# Fitting a helical minibinder to a Psychrobacter ArsR family regulator

The site on this ArsR family transcriptional regulator, from an unclassified Psychrobacter, poses a problem of mixed chemistry. Aromatic and aliphatic side chains lie among serines, histidines and acids, so a binder must cover greasy surface without stranding polar groups. The starting design is a 71-residue minibinder that meets it with two helices. All structures and changes in binding described here come from computer modelling of the interface, not from measurement.

Target sequence: MDIRQLQTEDNRRSVLWFLLYDPDYQLSDSMLHSCFIAHGKRLSFDLLKTTMQWLCEQGLTTVTTNNGIDNLALTDRGLEVAKGIVNAIGVRDLRPSERAEIQAINGY

Starting binder: MSLKELKEEFFKEYEKKFQSLVKAFKKKNPKKLSKEGLKKFQKAFKENFKKDYEVVKKELEKKEKKKKKKK

Predicted complex (target, then binder):
């Protein structure tokens, strides 16, 4: 697997990961983009939109447009993948430390 | 609602979401969000708010024109 595919699968994981931080599991495309920047990840806005489209095509997220602004939300399947309950082909696997973090947050 | 009131309400909701995420990142991943990362987050937030506000403003102006064409 080349570096470009590794980055693509990491970007998909990162979107699912950022959505877990929101109480309603949804964020606007602009807010998702800001999350990538805050974590030192270089992702163009166009590549973010492509990543969102792929996740929607897989049934992991849905897009709702309000007043011209796209909001991305986890589906039930998307939440299971985000928490590592199931794996999705094309999404980077959760690292052990990330699995432990999700369990500590939700483990009560 | 005036444009000033729209901008203030939109900013308030945008800021609320931003602060919620900052709190969650600090609590859940304190080592992953550095001081530099937080500054970058604040800068990106302000730039994206400005862009998003212009999109919302244009969309609402289109809706207002549609409502006036009810004859």
């Amino acid at each position: 697997m080349d570096i470009r595919q590794l980055q693509t699968e990491d970007n998909r994981r990162s979107v699912l990961w950022f959505l877990l931080y929101d109480p309603d599991y949804q964020l606007s495309d602009s807010m998702l983009h800001s999350c990538f920047i805050a974590h030192g990840k270089r992702l163009s806005f166009d590549l973010l939109k492509t990543t969102m489209q792929w996740l929607c095509e897989q049934g992991l997220t849905t897009v709702t447009t309000n007043n011209g602004i796209d909001n991305l939300a986890l589906t039930d399947r998307g939440l299971e993948v985000a928490k590592g309950i199931v794996n999705a082909i094309g999404v980077r696997d959760l690292r052990p430390s990330e699995r432990a973090e999700i369990q500590a947050i939700n483990g009560y | 609602m005036s444009l000033k009131e729209l901008k203030e309400e939109f900013f308030k909701e945008y800021e609320k979401k931003f602060q919620s995420l900052v709190k969650a990142f600090k609590k859940k991943n304190p080592k992953k969000l550095s001081k530099e990362g937080l500054k970058k987050f604040q800068k990106a937030f302000k730039e994206n708010f400005k862009k998003d506000y212009e999109v919302v403003k244009k969309e609402l102006e289109k809706k207002e024109k549609k409502k006036k064409k009810k004859k």

Each step modifies the best design so far and is compared with it. Replaced residues belong to the binder, and the residues they contact belong to the target.

## Step 1: Lys32→Ile

Lys32, in the loop between the binder's helices, only grazes target His39. With isoleucine there, the design performs about equally in silico, and the replacement is not kept. Ile32 packs against Trp17 and His39, but this extra contact brings no evident advantage.

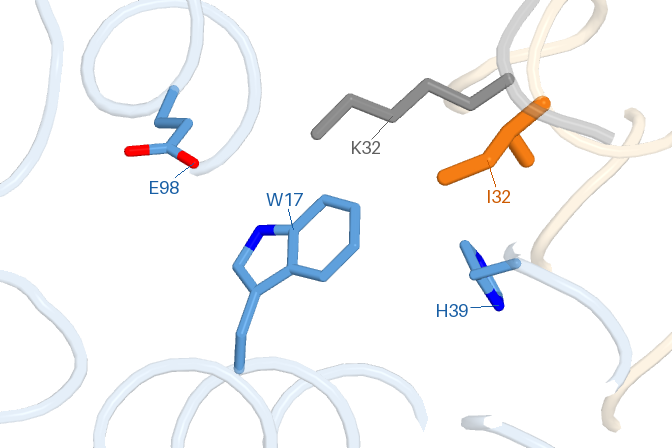
Lys32→Ile near target Trp17, His39 and Glu98, with the old side chain gray, the new one orange and target residues blue. Here and below, any dashes link polar atoms that lie close in one sampled model; the text goes by what most predictions agree on, which may be fewer bonds.

## Step 2: Lys32→Glu, Gly37→Ala, Asn48→Phe

Lys32 brushes target His39 and Gly37 brushes Ala38, while Asn48, on helix 2, hydrogen-bonds to Ser34 and the Ser30 backbone. The combination underperforms in silico and is dropped. Glu32 finds no stable partner, and Ala37 remains marginal. Phe48 lies against Ser30, His33, Ser34 and Ile37 but cannot replace the hydrogen bonds, one plausible cost among the three changes.

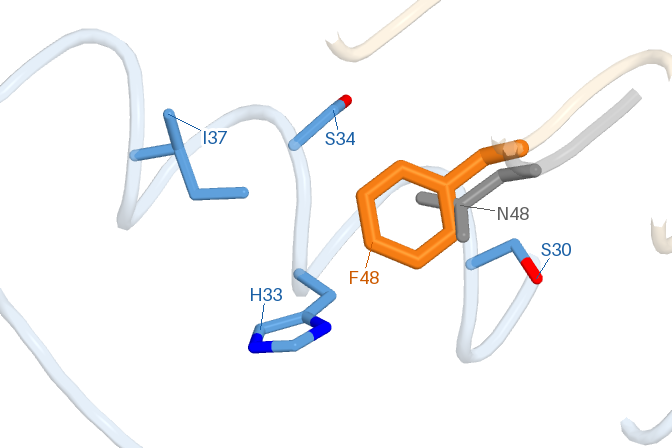
Asn48→Phe beside target Ser30, His33, Ser34 and Ile37.

## Step 3: Leu21→Ala, Asn29→Asp, Phe41→Leu

Leu21, on helix 1, rests on target Tyr21, Leu27 and Met31. Loop residue Asn29 hydrogen-bonds to Tyr21 and Glu101, and Phe41, on helix 2, covers Met31, Ser34 and Ala38. In silico, this variant underperforms, so it is set aside. The binder shifts: Ala21 only skims Cys35, Asp29 skims His39, and Leu41 retains just Ala38. Reduced hydrophobic bulk may be responsible, as may repulsion between Asp29 and Glu101.

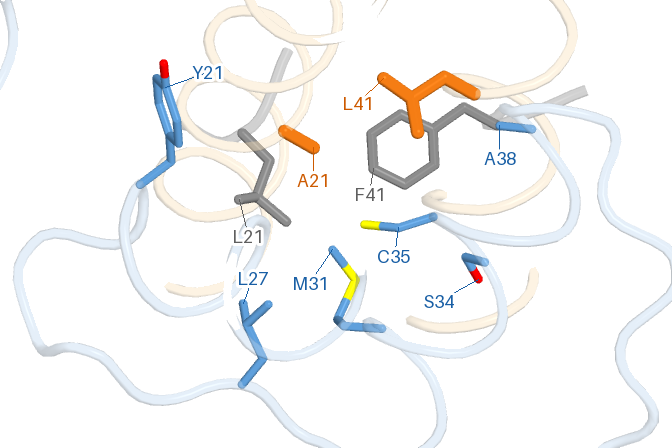
Phe41→Leu and Leu21→Ala with target Tyr21, Leu27, Met31, Ser34, Cys35 and Ala38.

## Step 4: Lys17→Ser, Val56→Ile, Lys63→Asp

Lys17, on helix 1, forms a salt bridge with target Asp22 and lies along Leu27 and Met31. On helix 2, Val56 touches Asn67 and Ile69, and Lys63 hydrogen-bonds to Asn67. The result underperforms by a wide margin in silico and is discarded. The model cannot place it reliably. Losing the salt bridge is a reasonable suspect, though that replacement is not tested alone.

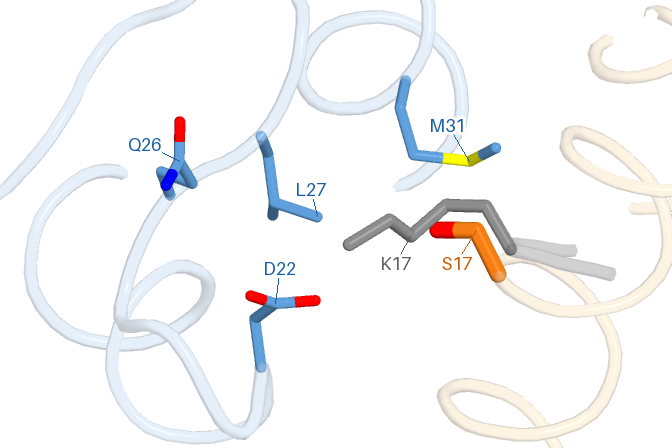
Lys17→Ser near target Asp22, Gln26, Leu27 and Met31.

## Step 5: Glu59→Asn

Glu59, late in helix 2, leans on target Asn67. The asparagine version underperforms in silico, and glutamate stays. Asn59 still touches Asn67, so the contacts do not explain the decline. Asparagine's weaker preference for helices might contribute.

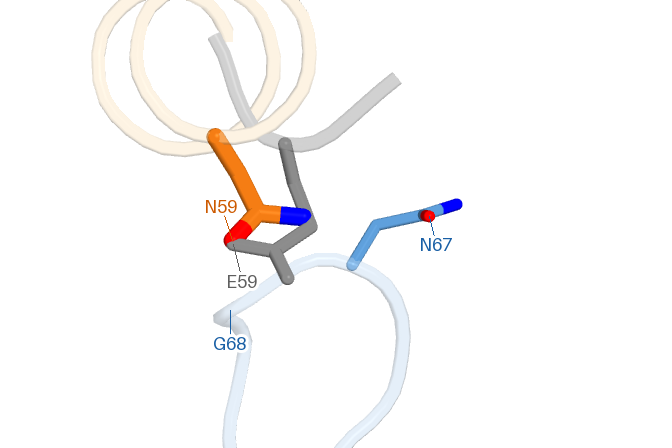
Glu59→Asn beside target Asn67 and Gly68.

## Step 6: Leu21→His, Leu33→Pro, Phe45→Ser

Leu21 sits against target Tyr21, Leu27 and Met31, loop residue Leu33 grazes Ala38, and the binder's Phe45 touches Met31. These replacements underperform heavily in silico and are abandoned. No dependable binding arrangement emerges. Putting polar groups around Met31 probably erodes the hydrophobic patch, and proline may also distort the loop.

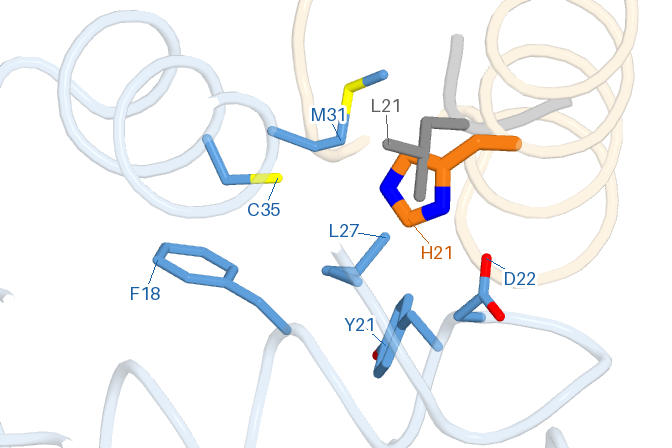
Leu21→His among target Phe18, Tyr21, Asp22, Leu27, Met31 and Cys35.

## Step 7: Phe41→Tyr, Leu60→Arg, Lys63→Gln

Phe41 covers target Met31, Ser34 and Ala38. Farther along helix 2, Leu60 just reaches Asn67, and Lys63 hydrogen-bonds to it. The trio underperforms in silico and goes no further. Tyr41 keeps Ser34 and Ala38 but loses Met31, while neither Arg60 nor Gln63 holds a steady contact. Either region could account for the decline.

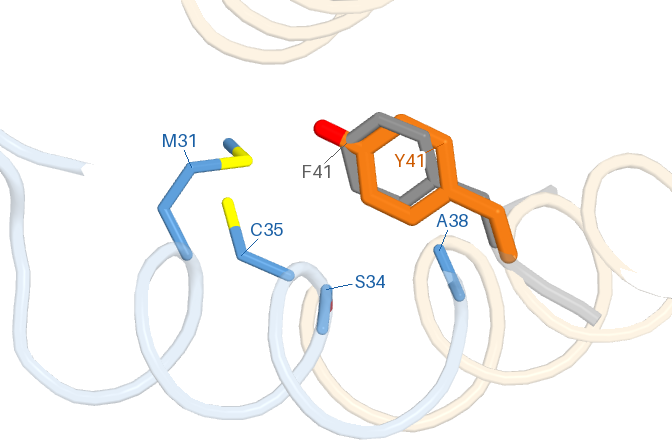
Phe41→Tyr with target Met31, Ser34, Cys35 and Ala38.

## Step 8: Phe25→Tyr

Phe25, on helix 1, nestles among target Phe18, Tyr21, Cys35 and His39. Adding a hydroxyl makes the design underperform severely in silico, so phenylalanine remains. The variant has no trustworthy docked position. Because this is the only change, it suggests a snug pocket that lacks either room or a hydrogen-bond partner for the hydroxyl.

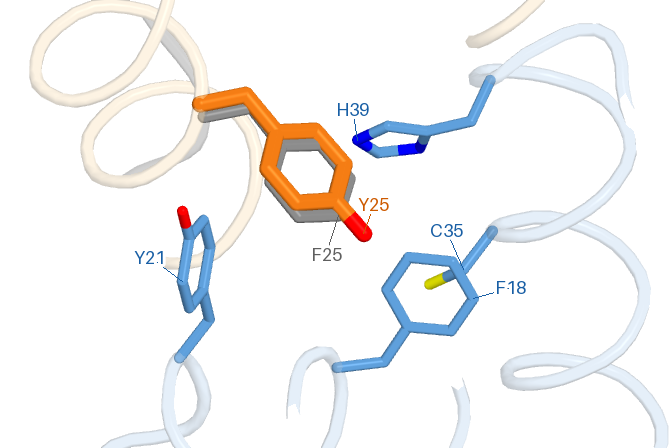
Phe25→Tyr among target Phe18, Tyr21, Cys35 and His39.

## Step 9: Asn48→His

Asn48 packs against target Ser30 and hydrogen-bonds to its backbone and to Ser34. Histidine outperforms it in silico, giving a new best design so far. His48 hydrogen-bonds to Ser30 and His33, and packs against both as well as the target's Phe45. Imidazole seems to suit this partly polar surface because it offers a ring, as phenylalanine does in step 2, while still forming hydrogen bonds.

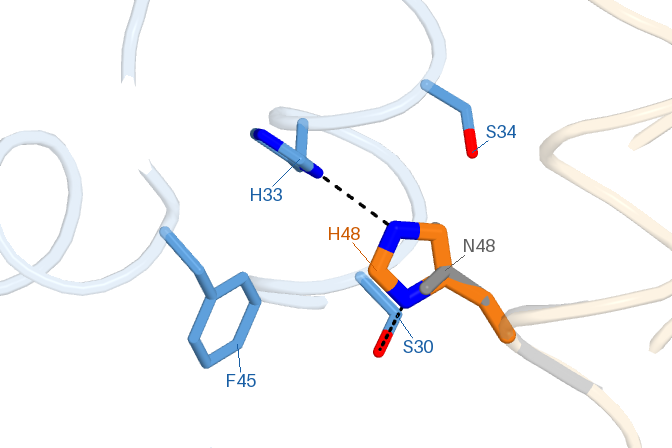
Asn48→His with target Ser30, His33, Ser34 and Phe45.

## Step 10: Phe18→His, Asn29→Pro, Ala44→Trp

The binder's Phe18, on helix 1, grazes target Met31. Asn29 hydrogen-bonds to Glu101, and Ala44, on helix 2, sits against Ser34 and Ile37. Together the replacements greatly underperform in silico and are not retained. The complex can no longer be modelled with confidence. Tryptophan may be too large where the helices approach closely, although the other changes could also be disruptive.

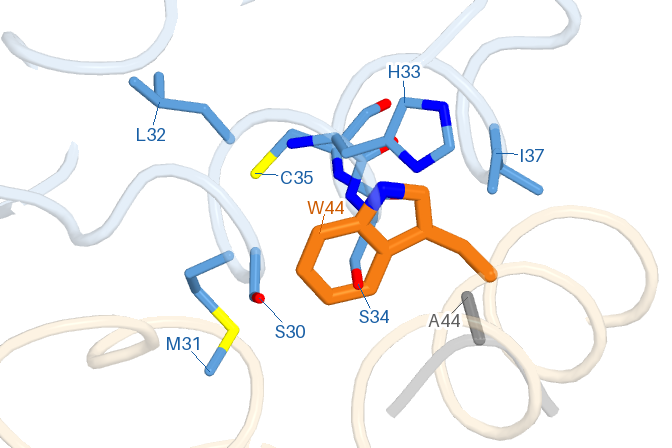
Ala44→Trp, with the variant laid onto the earlier design's pose, near target Ser30, Met31, His33, Ser34 and Ile37.

## Step 11: Leu21→Ile, Phe41→Ile, Val55→Ser

Leu21 contacts target Tyr21, Leu27 and Met31, and Phe41 contacts Met31, Ser34 and Ala38. Val55, on helix 2, rests on Gly68 and Ile69. This set underperforms sharply in silico and is left behind. Its placement on the target is uncertain. Isoleucine branches close to the backbone and may fit the Met31 patch poorly, while serine offers little nonpolar surface to Ile69.

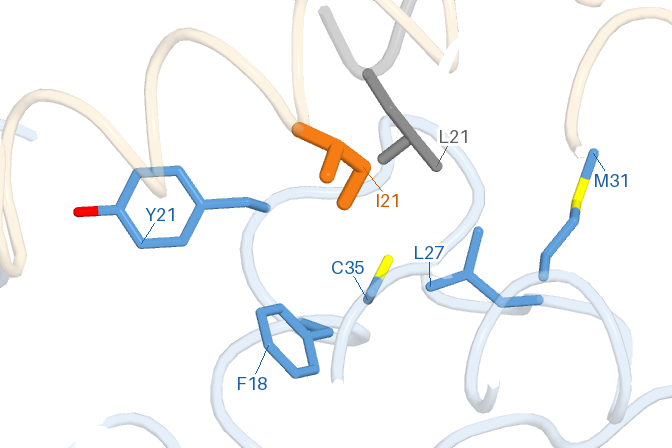
Leu21→Ile among target Phe18, Tyr21, Leu27, Met31 and Cys35.

## Step 12: Lys28→Tyr, Leu33→Phe, Tyr53→Trp

Lys28, late in helix 1, touches target Ala104 and Ile105 and hydrogen-bonds to the Ile105 backbone. Leu33 packs on Ala38, and Tyr53, on helix 2, has no lasting target contact. The variant outperforms the best design so far in silico, and all three replacements carry forward. Tyr28 gives up the hydrogen bond but spans Tyr21, Ala104 and Ile105. Phe33 keeps Ala38, and Trp53 remains off the interface. Broader packing by Tyr28 is a plausible explanation, but its share cannot be separated.

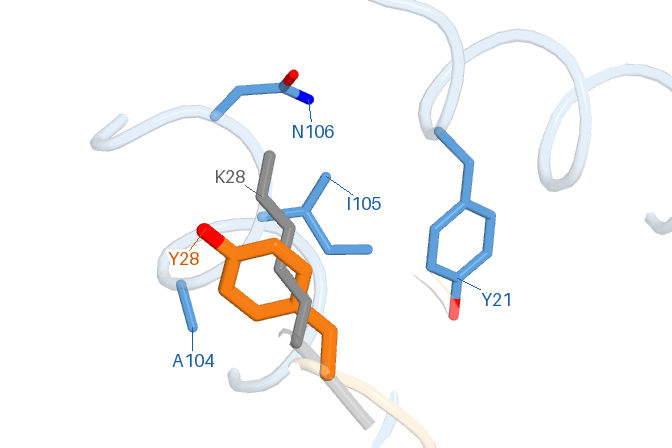
Lys28→Tyr beside target Tyr21, Ala104, Ile105 and Asn106.

## Step 13: Gly37→Ala, Val55→Ile, Glu59→His

Gly37 skims target Ala38, Val55 lies on Gly68 and Ile69, and Glu59 meets Asn67 and Gly68. In silico, the new combination outperforms its parent and becomes the best design so far. Ala37 and Ile55 keep the same partners, His59 touches only Asn67, and binder Phe33 loses its packing on Ala38. These contacts do not account for the gain. Alanine may steady helix 2, or isoleucine may fill space better.

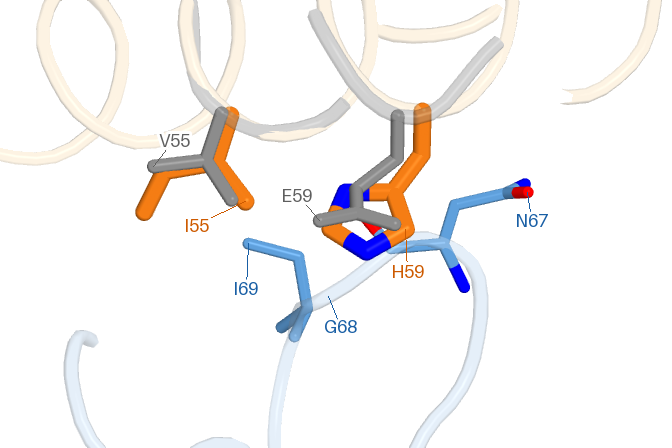
Val55→Ile and Glu59→His against target Asn67, Gly68 and Ile69.

## Step 14: Lys17→His, Phe41→Ile, Lys51→Gln

Lys17 pairs with target Asp22, hydrogen-bonds to the Gln26 backbone and lies along Leu27 and Met31. Phe41 covers Met31, Ser34, Cys35 and Ala38, while Lys51, on helix 2, hydrogen-bonds to Ser30. The design underperforms drastically in silico and is rejected. No reliable complex is predicted. Histidine lacks lysine's reach and dependable charge, but Ile41, also present in step 11, is equally suspect.

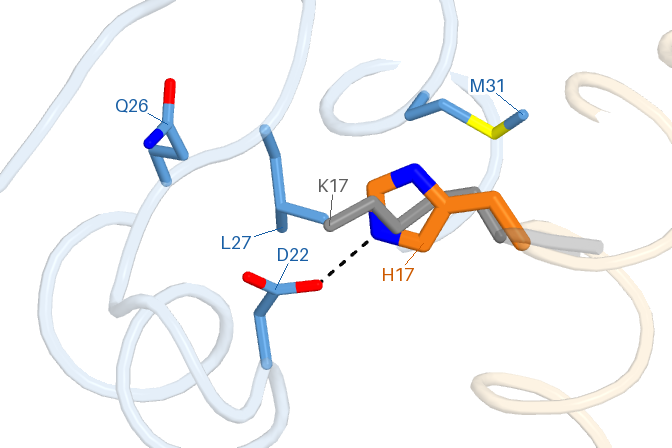
Lys17→His near target Asp22, Gln26, Leu27 and Met31.

## Step 15: Val56→Ala

Val56 packs against target Asn67 and Ile69. Trimmed to alanine, it underperforms in silico, so valine is kept. Ala56 hardly reaches Asn67 and loses Ile69. Contacts also rearrange on helix 1, where Lys17 leaves target Leu27, Leu21 trades Met31 for Cys35, and Phe25 leaves Phe18. Valine's bulk may therefore help seat the whole binder.

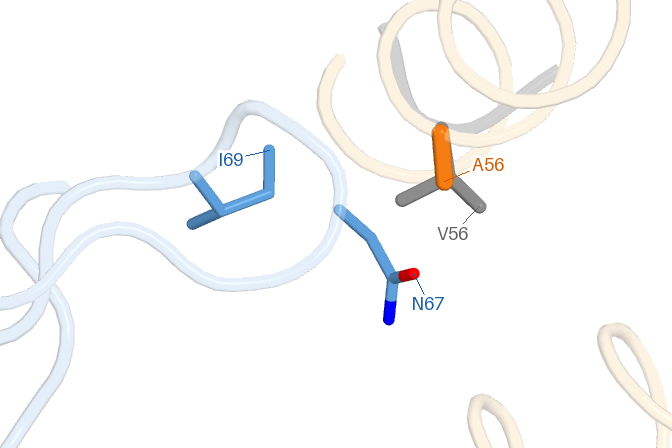
Val56→Ala beside target Asn67 and Ile69.

## Step 16: Phe25→Ser, Asp52→Met, Ile55→Leu

Phe25 occupies the pocket of target Phe18, Tyr21, Cys35 and His39. On helix 2, Asp52 hydrogen-bonds to Ser30 and touches Ile69, and Ile55 covers Gly68 and Ile69. Here the variant underperforms by a large margin in silico and is dropped. The model finds no convincing fit. Serine would leave the pocket largely empty, a likely cost given step 8, and methionine cannot reproduce aspartate's hydrogen bond.

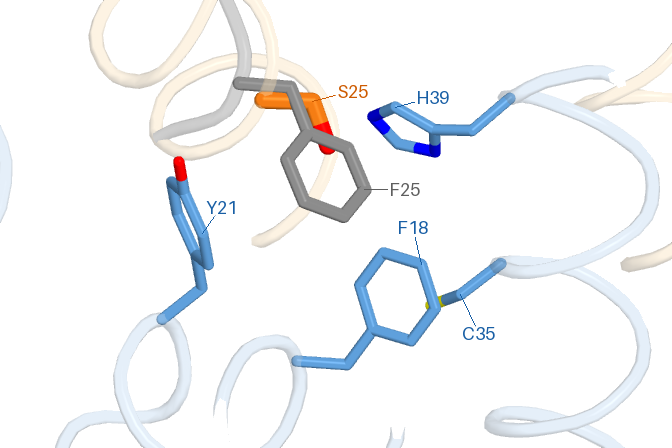
Phe25→Ser, with the variant laid onto the earlier design's pose, among target Phe18, Tyr21, Cys35 and His39.

## Step 17: Tyr14→Val, Phe18→Leu, Tyr28→Glu

Along helix 1, Tyr14 packs on target Met31, Phe18 brushes it, and Tyr28 rests on Ala104 and Ile105. Replacing these aromatics yields a design that strongly underperforms in silico and is not pursued. Val14 and Leu18 make no steady contact. Glu28 turns to hydrogen-bond with Trp17 and His39 and pack on Tyr21. Binder Leu21 and Phe41 also lose Met31, though binder Phe45 gains it. The new polar contacts apparently cannot offset the lost packing.

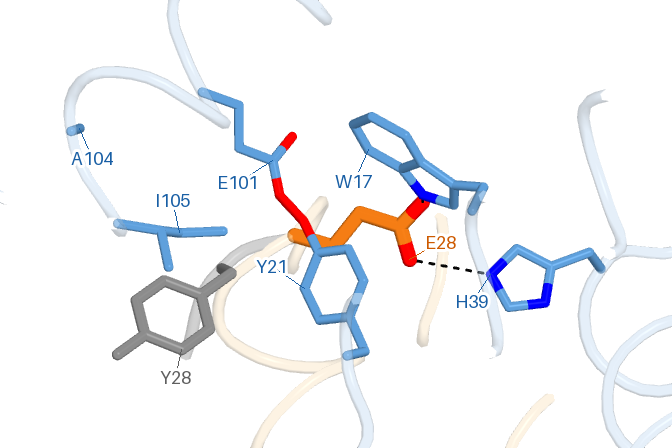
Tyr28→Glu with target Trp17, Tyr21, His39, Glu101, Ala104 and Ile105.

## Step 18: Ala37→Pro, Lys40→Arg, Asp52→Glu

On helix 2, Ala37 grazes target Ala38, and Lys40 grazes Ile37 and Ala38. Asp52 hydrogen-bonds to Ser30 and touches Ile69. The replacements underperform in silico and are not adopted. Pro37 stays marginal, Arg40 hydrogen-bonds to the backbone of Ile37 and Ala38, and Glu52 adds a bond to Ser28. However, Glu52 approaches the like-charged Asp29, and binder Lys51 loses its bond to Ser30. Those costs, or helix strain from proline, may outweigh the additions.

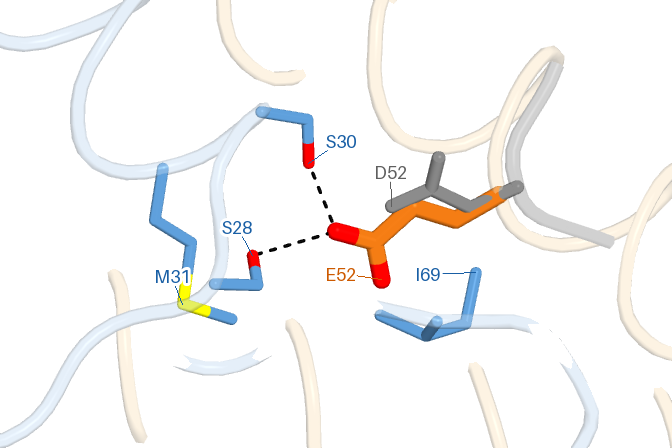
Asp52→Glu near target Ser28, Ser30, Met31 and Ile69.

## What this target wants from a binder

The best design overall comes from step 13 and carries Lys28→Tyr, Leu33→Phe, Gly37→Ala, Asn48→His, Tyr53→Trp, Val55→Ile and Glu59→His. It far outperforms the start in silico, and its interface is predicted with confidence.

Final binder: MSLKELKEEFFKEYEKKFQSLVKAFKKYNPKKFSKEALKKFQKAFKEHFKKDWEIVKKHLEKKEKKKKKKK

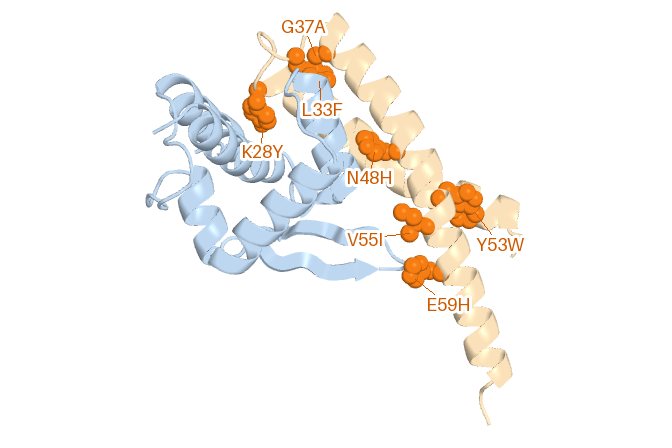
The whole final complex, with the target pale blue, the binder pale orange and side chains that differ from the start as orange spheres.

The predictions favor a hydrophobic center, with binder Phe25 in the pocket of target Phe18, Tyr21, Cys35 and His39, and binder Tyr14, Leu21 and Phe41 around target Met31. At position 48 they favor histidine, which combines packing with hydrogen bonding near target Ser30, His33 and Ser34. At position 56, valine's bulk against target Ile69 is preferred to alanine. The evidence for positions 25, 48 and 56 is clearest, since each is tested alone.

Grouped replacements give more tentative support to a long, positive Lys17 facing target Asp22, an aromatic Tyr28 over Ala104 and Ile105, a small Ala44 against Ser34 and Ile37, and an aliphatic Ile55 on Gly68 and Ile69. Binder Lys51 and Asp52 supply polar partners for target Ser30, and Lys63 does so for Asn67.

The predictions disfavor a hydroxyl on the ring at position 25, asparagine at 59, and combinations that shrink the hydrophobic center or make it polar. Extra contacts alone do not ensure stronger predicted binding, particularly when they come with lost packing or neighboring like charges.